# Mutating a minibinder against a Nitrospinota peroxidase

The target is a peroxidase from Nitrospinota, possibly a single domain of it.

Target sequence: MKENRMPRIEPVEIDQASPRVKNLYREVENNLGTVPNMIRTMAHAPVVAEAYVSFWNLIGQGVLPATLREQISLYVAESNGCTYCVSAHCAISKASGLRDEEVRDGRLGQSPNAKTNSALKFVGRILETRGKVTTQEVTAVRNAGYTDEEITEIIALVAFVIFSNYFNNATGTVNDFPKAGALATN

Starting binder sequence: MSEEEEREYDREYYRFAIHLYFRVAEADEEQLEEIKKEVREKLPEEDAERLIEVFEEAFRLFQEEKRKKQ

Predicted starting complex, target first:
């Protein structure tokens, strides 16, 4: 029920959806158990929704562990002030087995694990510089033990998370995940 | 276990865990117990019990949210 909150773009309802969009919703439901409001909103432009789902599926077949991908996603979403995305990734992180400490650390862009912390610091520099990191910063993450394949996936994931952050912020997507708590009170 | 086998387990666990988490959101108490049984059947004991703790907490949170909306 959305009676007291209105997004700037309303989700596409399944009974109004084209066969292409219905097939996409079926795929998402099979993989996630739900069709999030973000996807239903992207579905106004089916290629956008398909591109998002395809990218998410492909990056999941890559070389980064799910825990690191979720911590990066939390950090990027927090940095961009996307409360929808923070709530979504908190839920996904917890479902994936991250402890509350690990979720909080991701949101803060830090980790007690030195290798993970190096990746998150690199992500922070990507965000701050809008991608214009230095040679020394790339060398530092490589020296922490990341391959060029992993670094490539990290960079792509940051941009991918920004895509969802900007989309949800611009459209005012109504949150359909458990609301994430404030960092200051946890 | 090879690196590739570990990655494949990680991917399967991730998909399985996320899918069931959102089924917990729609679950009643009986359905939650069915989900927990499925988890114990599919995963090694340590992973299963960790995931069940996550699902039980999620269930409590979803039930709290339903009460607030009433």
């Amino acid at each position: 029920m959305k009676e007291n909150r209105m997004p700037r773009i309303e989700p596409v309802e399944i009974d109004q959806a084209s066969p292409r969009v219905k097939n996409l919703y079926r795929e998402v439901e099979n993989n996630l158990g739900t069709v999030p409001n973000m996807i239903r909103t992207m579905a106004h432009a089916p290629v956008v929704a398909e591109a998002y789902v395809s990218f998410w599926n492909l990056i999941g077949q890559g070389v980064l562990p799910a825990t690191l991908r979720e911590q990066i996603s939390l950090y990027v979403a927090e940095s961009n002030g996307c409360t929808y995305c923070v709530s979504a990734h908190c839920a996904i992180s917890k479902a994936s087995g991250l402890r509350d400490e690990e979720v909080r650390d991701g949101r803060l862009g830090q980790s007690p694990n030195a290798k993970t912390n190096s990746a998150l610091k690199f992500v922070g520099r990507i965000l701050e510089t809008r991608g214009k990191v230095t040679t020394q910063e790339v060398t530092a993450v490589r020296n922490a033990g990341y391959t060029d394949e992993e670094i490539t996936e990290i960079i792509a994931l940051v941009a991918f998370v920004i895509f969802s952050n900007y989309f949800n912020n611009a459209t005012g997507t109504v949150n359909d995940f458990p609301k994430a708590g404030a960092l200051a009170t946890n | 276990m090879s690196e590739e086998e570990e990655r494949e387990y990680d991917r399967e666990y991730y998909r399985f865990a996320i899918h069931l988490y959102f089924r917990v959101a729609e679950a009643d108490e009986e359905q939650l117990e069915e989900i927990k049984k499925e988890v114990r059947e599919k995963l090694p004991e340590e992973d299963a019990e960790r995931l069940i703790e996550v699902f039980e907490e999620a269930f409590r949170l979803f039930q709290e949210e339903k009460r607030k909306k009433q």

Every structure and every effect on binding described here is a computational prediction, not a measurement.

## Candidate 1

After A17Y+R50Q, how well does the binder bind?

Result: Less well than the starting design, by prediction. Beforehand, A17 in binder helix 1 grazes target A95. R50 in helix 3 rests against target G97 and hydrogen-bonds to its backbone, despite the like charge of target R99 nearby. The mutant cannot be placed reliably, and neither mutation can be blamed alone. The starting design remains the running best.

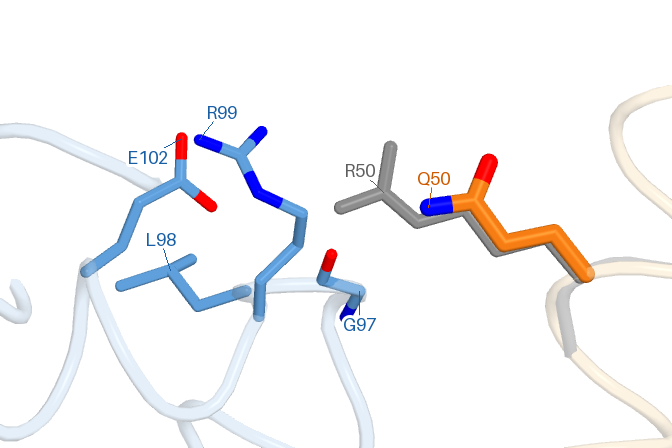
R50Q, laid onto the earlier design's pose, with the old side chain gray, the new one orange, and target G97, L98, R99 and E102 blue. Only one of the repeated predictions is pictured each time, with dashes for its possible hydrogen bonds; a bond that most other predictions lack is treated as absent in the text.

## Candidate 2

Is the effect of R11S on affinity positive, negative, or null?

Result: The predicted effect is negative, so R11 stays. This helix 1 arginine lies against target Q61 and hydrogen-bonds to the backbone of target Q61 and G62. Serine is probably too short to do the same, although the mutant's position is too uncertain to confirm it.

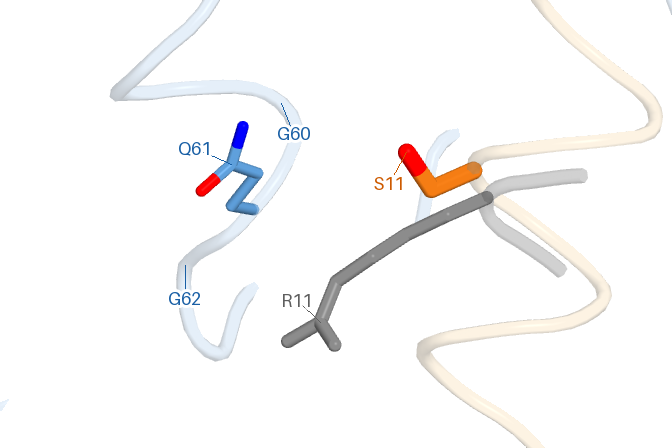
R11S beside target G60, Q61 and G62.

## Candidate 3

Would the R7V variant bind the target less well than the running best?

Result: Yes, it is expected to bind less well, and it is dropped. R7 in binder helix 1 only brushes target V63, and the valine variant has no dependable placement. So faint a contact does not explain the loss.

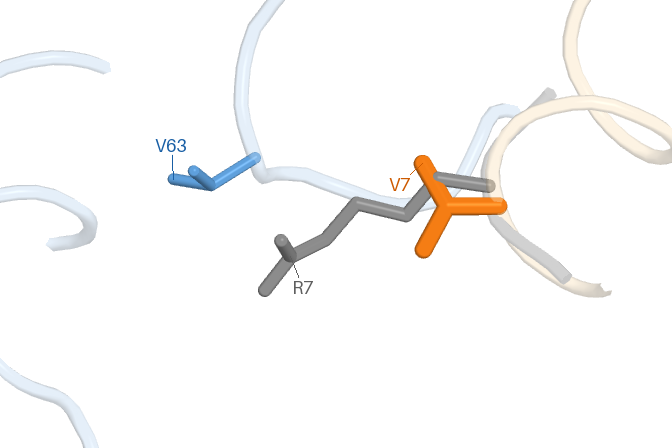
R7V beside target V63.

## Candidate 4

What does Y13F+Y14N do to the interaction with the target?

Result: It loosens the modelled interaction, so both helix 1 tyrosines stay. Binder Y13 leans on target S96, while Y14 sits among target W56, A66, E70, I92 and S96 and hydrogen-bonds to E70. Losing the ring at 14 is a plausible cause, but Y13 loses its hydroxyl at the same time, and the new contacts are uncertain.

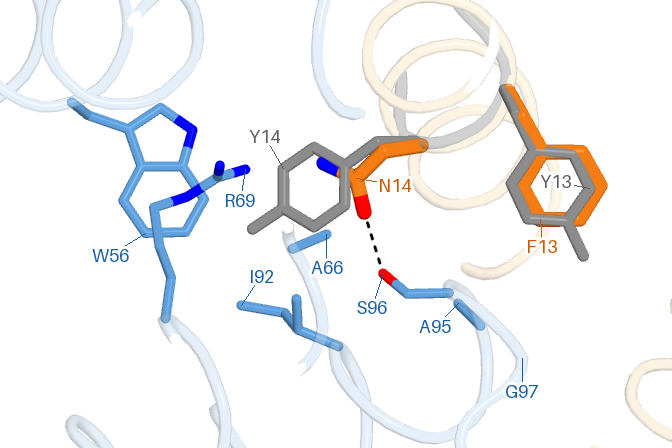
Y13F+Y14N with target W56, A66, R69, I92, A95, S96 and G97.

## Candidate 5

What would you expect Y21I+E26R to do to the strength of binding, if anything?

Result: The pair is predicted to strengthen it, and this candidate becomes the running best. In binder helix 1, I21 keeps the tyrosine's contacts with target A91 and A95 and also reaches target F177. E26 has no lasting contact, whereas R26 lies against target T34, hydrogen-bonds to it and forms a salt bridge with target D176, though target R40 is close.

Nearby, binder F22 gains target P36 and binder R23 gains target G33, while binder Y14 loses target W56. A branched hydrophobic residue seems to suit the nonpolar patch, and a positive charge the aspartate, but this candidate cannot divide the credit.

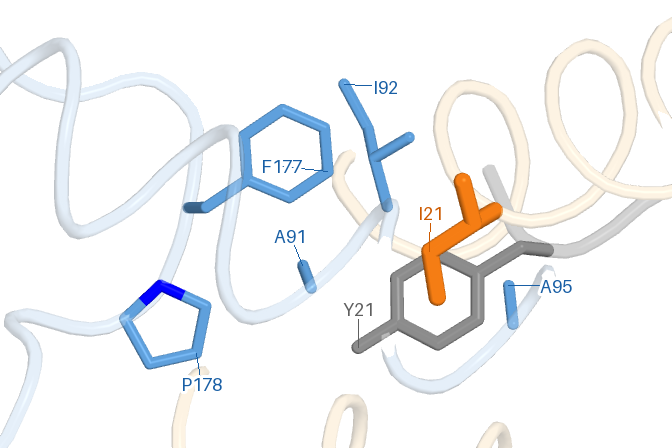
Y21I with target A91, I92, A95, F177 and P178.

## Candidate 6

Does Y14A give the target a stronger partner than the running best?

Result: No, the computed partner is weaker, and Y14 is retained. Alanine just skims target A66, giving up the tyrosine's packing against target E70, I92 and S96 and its hydrogen bond to E70. A methyl group apparently leaves too much of this site unfilled.

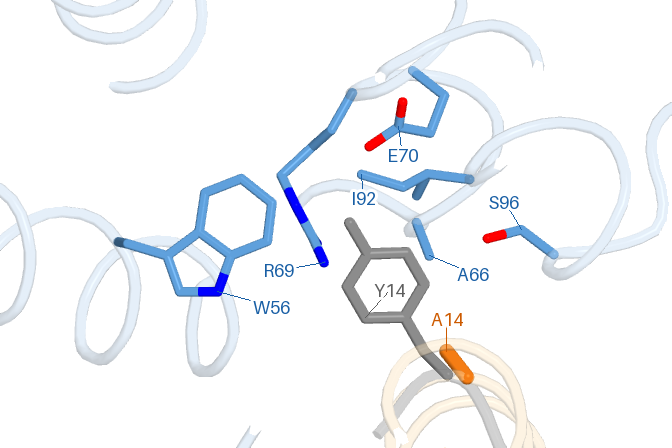
Y14A with target W56, A66, R69, E70, I92 and S96.

## Candidate 7

How well does the binder bind after I21Y+F22H?

Result: Far less well, according to the prediction, and the pair is discarded. In the running best, binder I21 meets target A91, A95 and F177, and its neighbour F22 covers target L32, T34, P36, I92 and F177. Both mutations add polarity to a largely hydrophobic contact. With no trustworthy structure for the mutant, however, the cause is open and could lie with either or both.

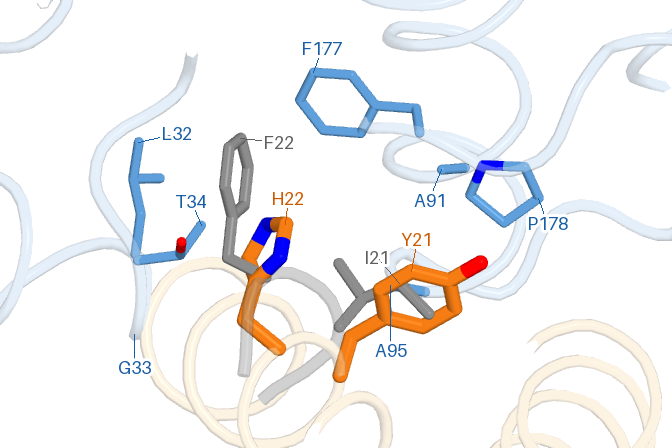
I21Y+F22H with target L32, G33, T34, A91, A95, F177 and P178.

## Candidate 8

Is the effect of F22W+L61Y on affinity positive, negative, or null?

Result: Strongly negative in the prediction, so neither is kept. Binder W22 retains most of the phenylalanine's partners but trades target I92 for D176. In helix 3, Y61 rests on target P178 as the leucine does. Elsewhere, binder I21 loses target A91, binder A25 loses target F177, and the R26 salt bridge breaks. The larger rings may crowd their neighbours out of place, though neither is tested alone.

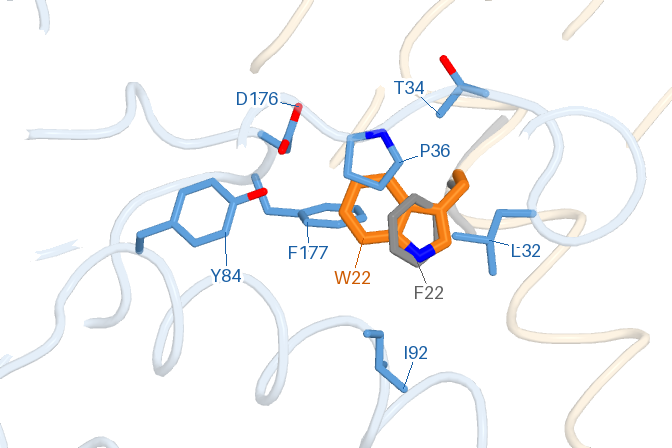
F22W with target L32, T34, P36, Y84, I92, D176 and F177.

## Candidate 9

Would the Y14F+R26G variant bind less well than the running best?

Result: Yes, its modelled binding is much weaker, and it is set aside. Binder F14 touches target W56, A66 and I92 but has no hydroxyl to offer target E70. G26 gives up the arginine's links to target T34 and D176, and binder I21 and A25 both leave target F177. Losing polar anchors at separate points along helix 1 probably outweighs the new hydrogen bonds from binder R15 and H19.

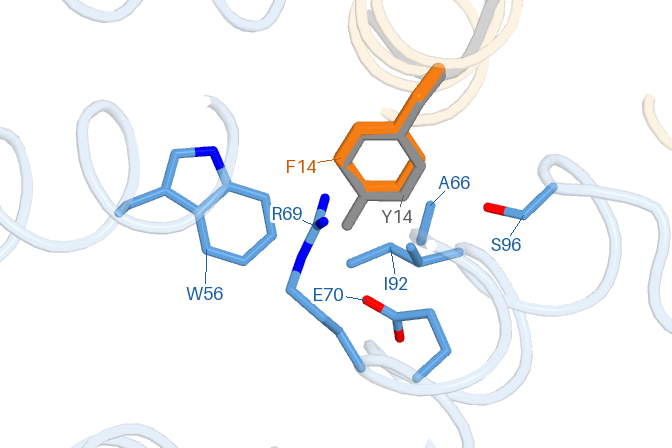
Y14F with target W56, A66, R69, E70, I92 and S96.

## Candidate 10

What does I18V do to the interaction with the target?

Result: It is predicted to tighten it, and V18 joins I21 and R26 in the running best. In binder helix 1, I18 presses against target W56 and I92, while the shorter valine only grazes target L32 and I92. Binder F62 also loses target D176 and F177. These sparser contacts do not account for the gain.

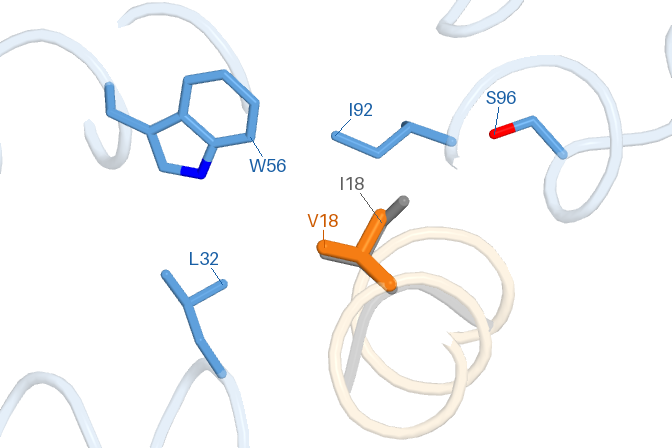
I18V with target L32, W56, I92 and S96.

## Candidate 11

How would you expect I21F to affect the strength of binding, if at all?

Result: It is expected to weaken binding greatly, so I21 stays. The isoleucine spans target A91, A95 and F177, but phenylalanine keeps only A91. Binder A17, A25 and E65 also lose target A95, F177 and P178, respectively, and gains at binder D10 and V18 do not compensate. This single mutation suggests that shape matters here as well as hydrophobicity, which fits both earlier exchanges between isoleucine and tyrosine.

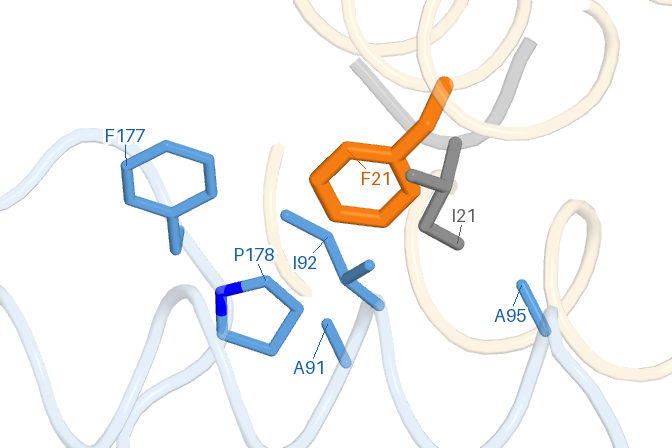
I21F with target A91, I92, A95, F177 and P178.

## Candidate 12

Does R26G alone give the target a stronger partner than the running best?

Result: No, a weaker one is predicted, and R26 is kept. Glycine has no side chain to lay against target T34 or pair with target D176. Binder F62 picks up target D176 and F177, apparently without making up the difference. Glycine's flexibility may also unsettle helix 1.

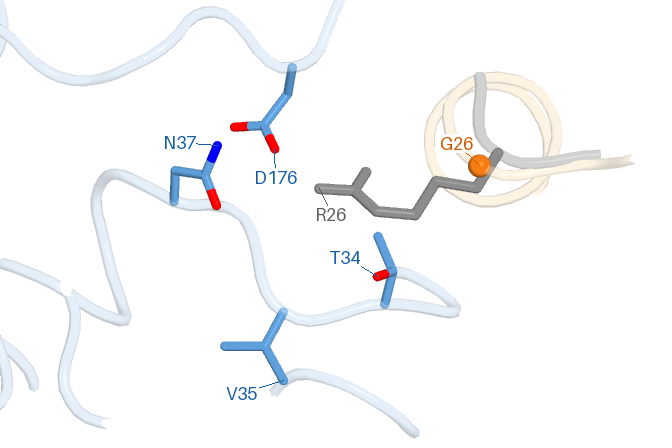
R26G with target T34, V35, N37 and D176.

## Candidate 13

After V54I, how well does the binder bind?

Result: Less well in the model, so the running best stands. V54 in binder helix 3 sits against target K94. Isoleucine keeps that contact and adds target A95, while binder F62 gains target F177. The contacts give no clear reason for the decline.

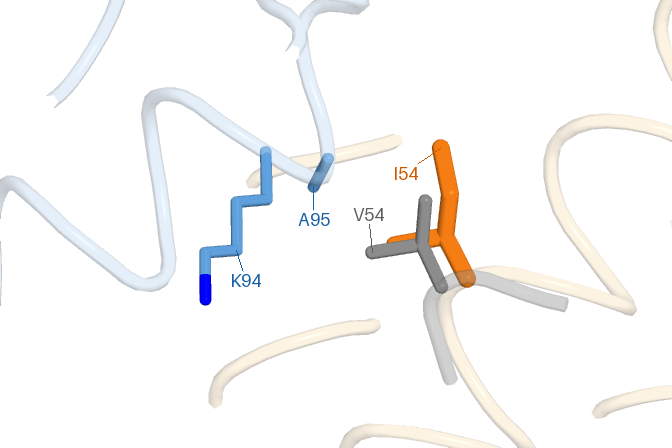
V54I beside target K94 and A95.

## Candidate 14

Is the effect of F22H+F62L on affinity positive, negative, or null?

Result: The computed effect is positive, and both mutations enter the running best. Binder H22 keeps target L32, P36 and F177 but releases T34 and I92. In helix 3, L62 touches target F177 as well as the phenylalanine's partner, P178. Binder R26 gains a hydrogen bond to the backbone of target V35, and binder V54 reaches target A95, while binder E65 leaves target P178.

The smaller side chains may settle more easily around the target's loops, but neither earns the credit alone. Since histidine is tolerated here, I21Y becomes the likelier problem in candidate 7.

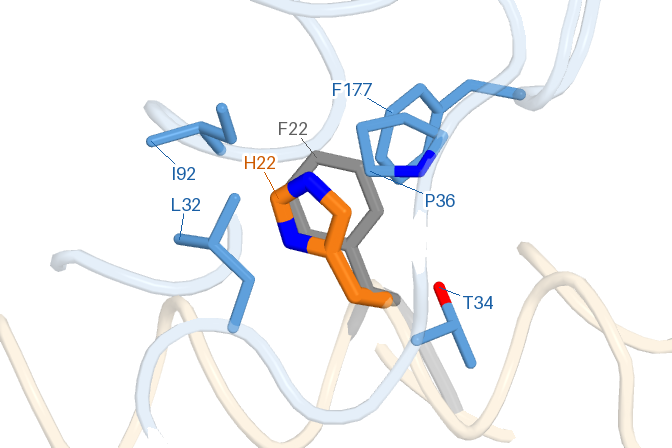
F22H with target L32, T34, P36, I92 and F177.

## Candidate 15

Would the R50H+E65D variant bind less well than the running best?

Result: Yes, weaker binding is predicted, and the pair is not adopted. From binder helix 3, R50 and E65 hydrogen-bond to the backbone of target K94 and K179, respectively. H50 and D65 merely brush the surface there, and binder R11, H19 and I21 each lose some contact too. The replacements seem too short to reach the backbone, though their separate costs are unknown.

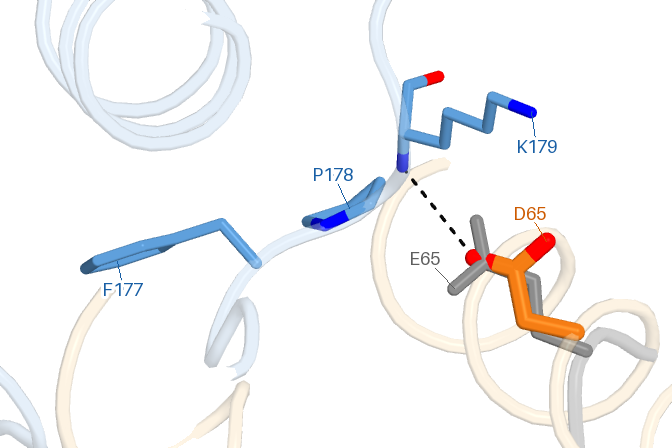
E65D with target F177, P178 and K179.

## Candidate 16

What does A17S+F55W do to the interaction with the target?

Result: It greatly loosens the predicted interaction, so neither mutation is carried forward. In binder helix 1, S17 exchanges alanine's packing against target A95 for a hydrogen bond to its backbone. In helix 3, W55 presses on the same target residue, which F55 hardly reaches. The binder shifts: some new contacts form, but its V18 loses target W56 and its H19 loses a hydrogen bond to target N31. Added bulk around target A95 may be displacing the interface.

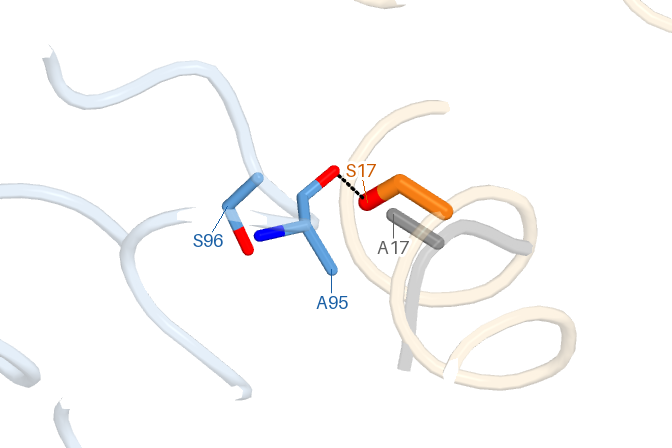
A17S beside target A95 and S96.

## Candidate 17

What would you expect H19N+R26G to do to the strength of binding, if anything?

Result: It is expected to weaken binding sharply, and the running best is unchanged. Binder H19 lies over target L32 and G33 and hydrogen-bonds to the backbone of target N30, N31 and G33, whereas N19 keeps only the L32 contact. G26 forfeits target T34, V35 and D176, and binder V18 and I21 lose target W56 and F177, respectively. R26G alone costs less in candidate 12, suggesting that H19 matters too, although the background differs.

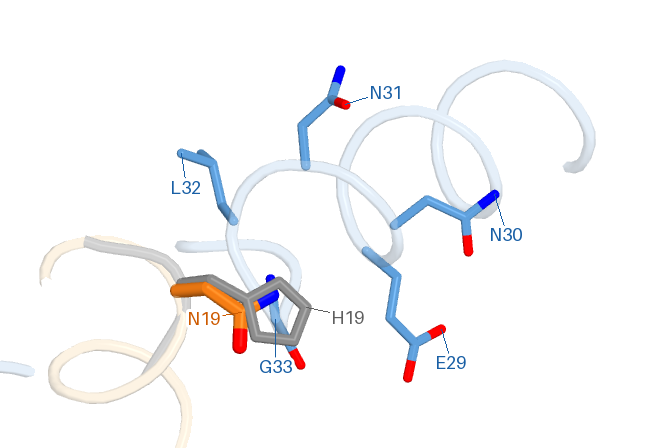
H19N with target E29, N30, N31, L32 and G33.

## Which design comes out best?

Candidate 14 is the overall best, carrying I18V+Y21I+F22H+E26R+F62L. It is predicted to bind far better than the starting design, and its interface is modelled with confidence.

Final binder sequence: MSEEEEREYDREYYRFAVHLIHRVARADEEQLEEIKKEVREKLPEEDAERLIEVFEEAFRLLQEEKRKKQ

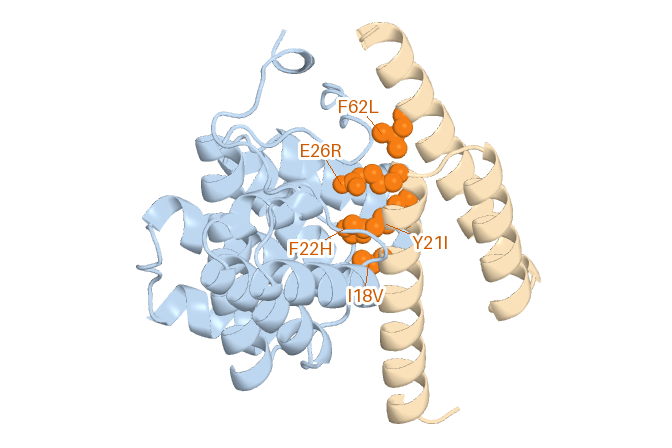
The whole final complex, with the target pale blue, the binder pale orange and the side chains that differ from the start as orange spheres.

## What does this target want from a binder?

The predictions favor an interface carried mainly by binder helix 1. They prefer tyrosine at 14, with its ring against target A66 and I92 and its hydroxyl at target E70, and branched, aliphatic isoleucine at 21, spanning target A91, A95 and F177. They also favor arginine at 26 opposite target D176, and side chains that can reach and hydrogen-bond to the target's backbone, as binder R11 and H19 do. Valine at 18 and arginine at 7 are preferred for reasons the contacts leave unclear.

Helix 3 adds support, with valine at 54 against target K94 and A95 and the long polar side chains of R50 and E65 reaching the target's backbone. Around target F177, the predictions favor binder H22 and L62 as a pair.

They disfavor an aromatic ring at binder position 21, alanine at 14, serine at 11 and glycine at 26. They also argue against the added bulk of V54I, F22W+L61Y and A17S+F55W, even where it creates new contacts.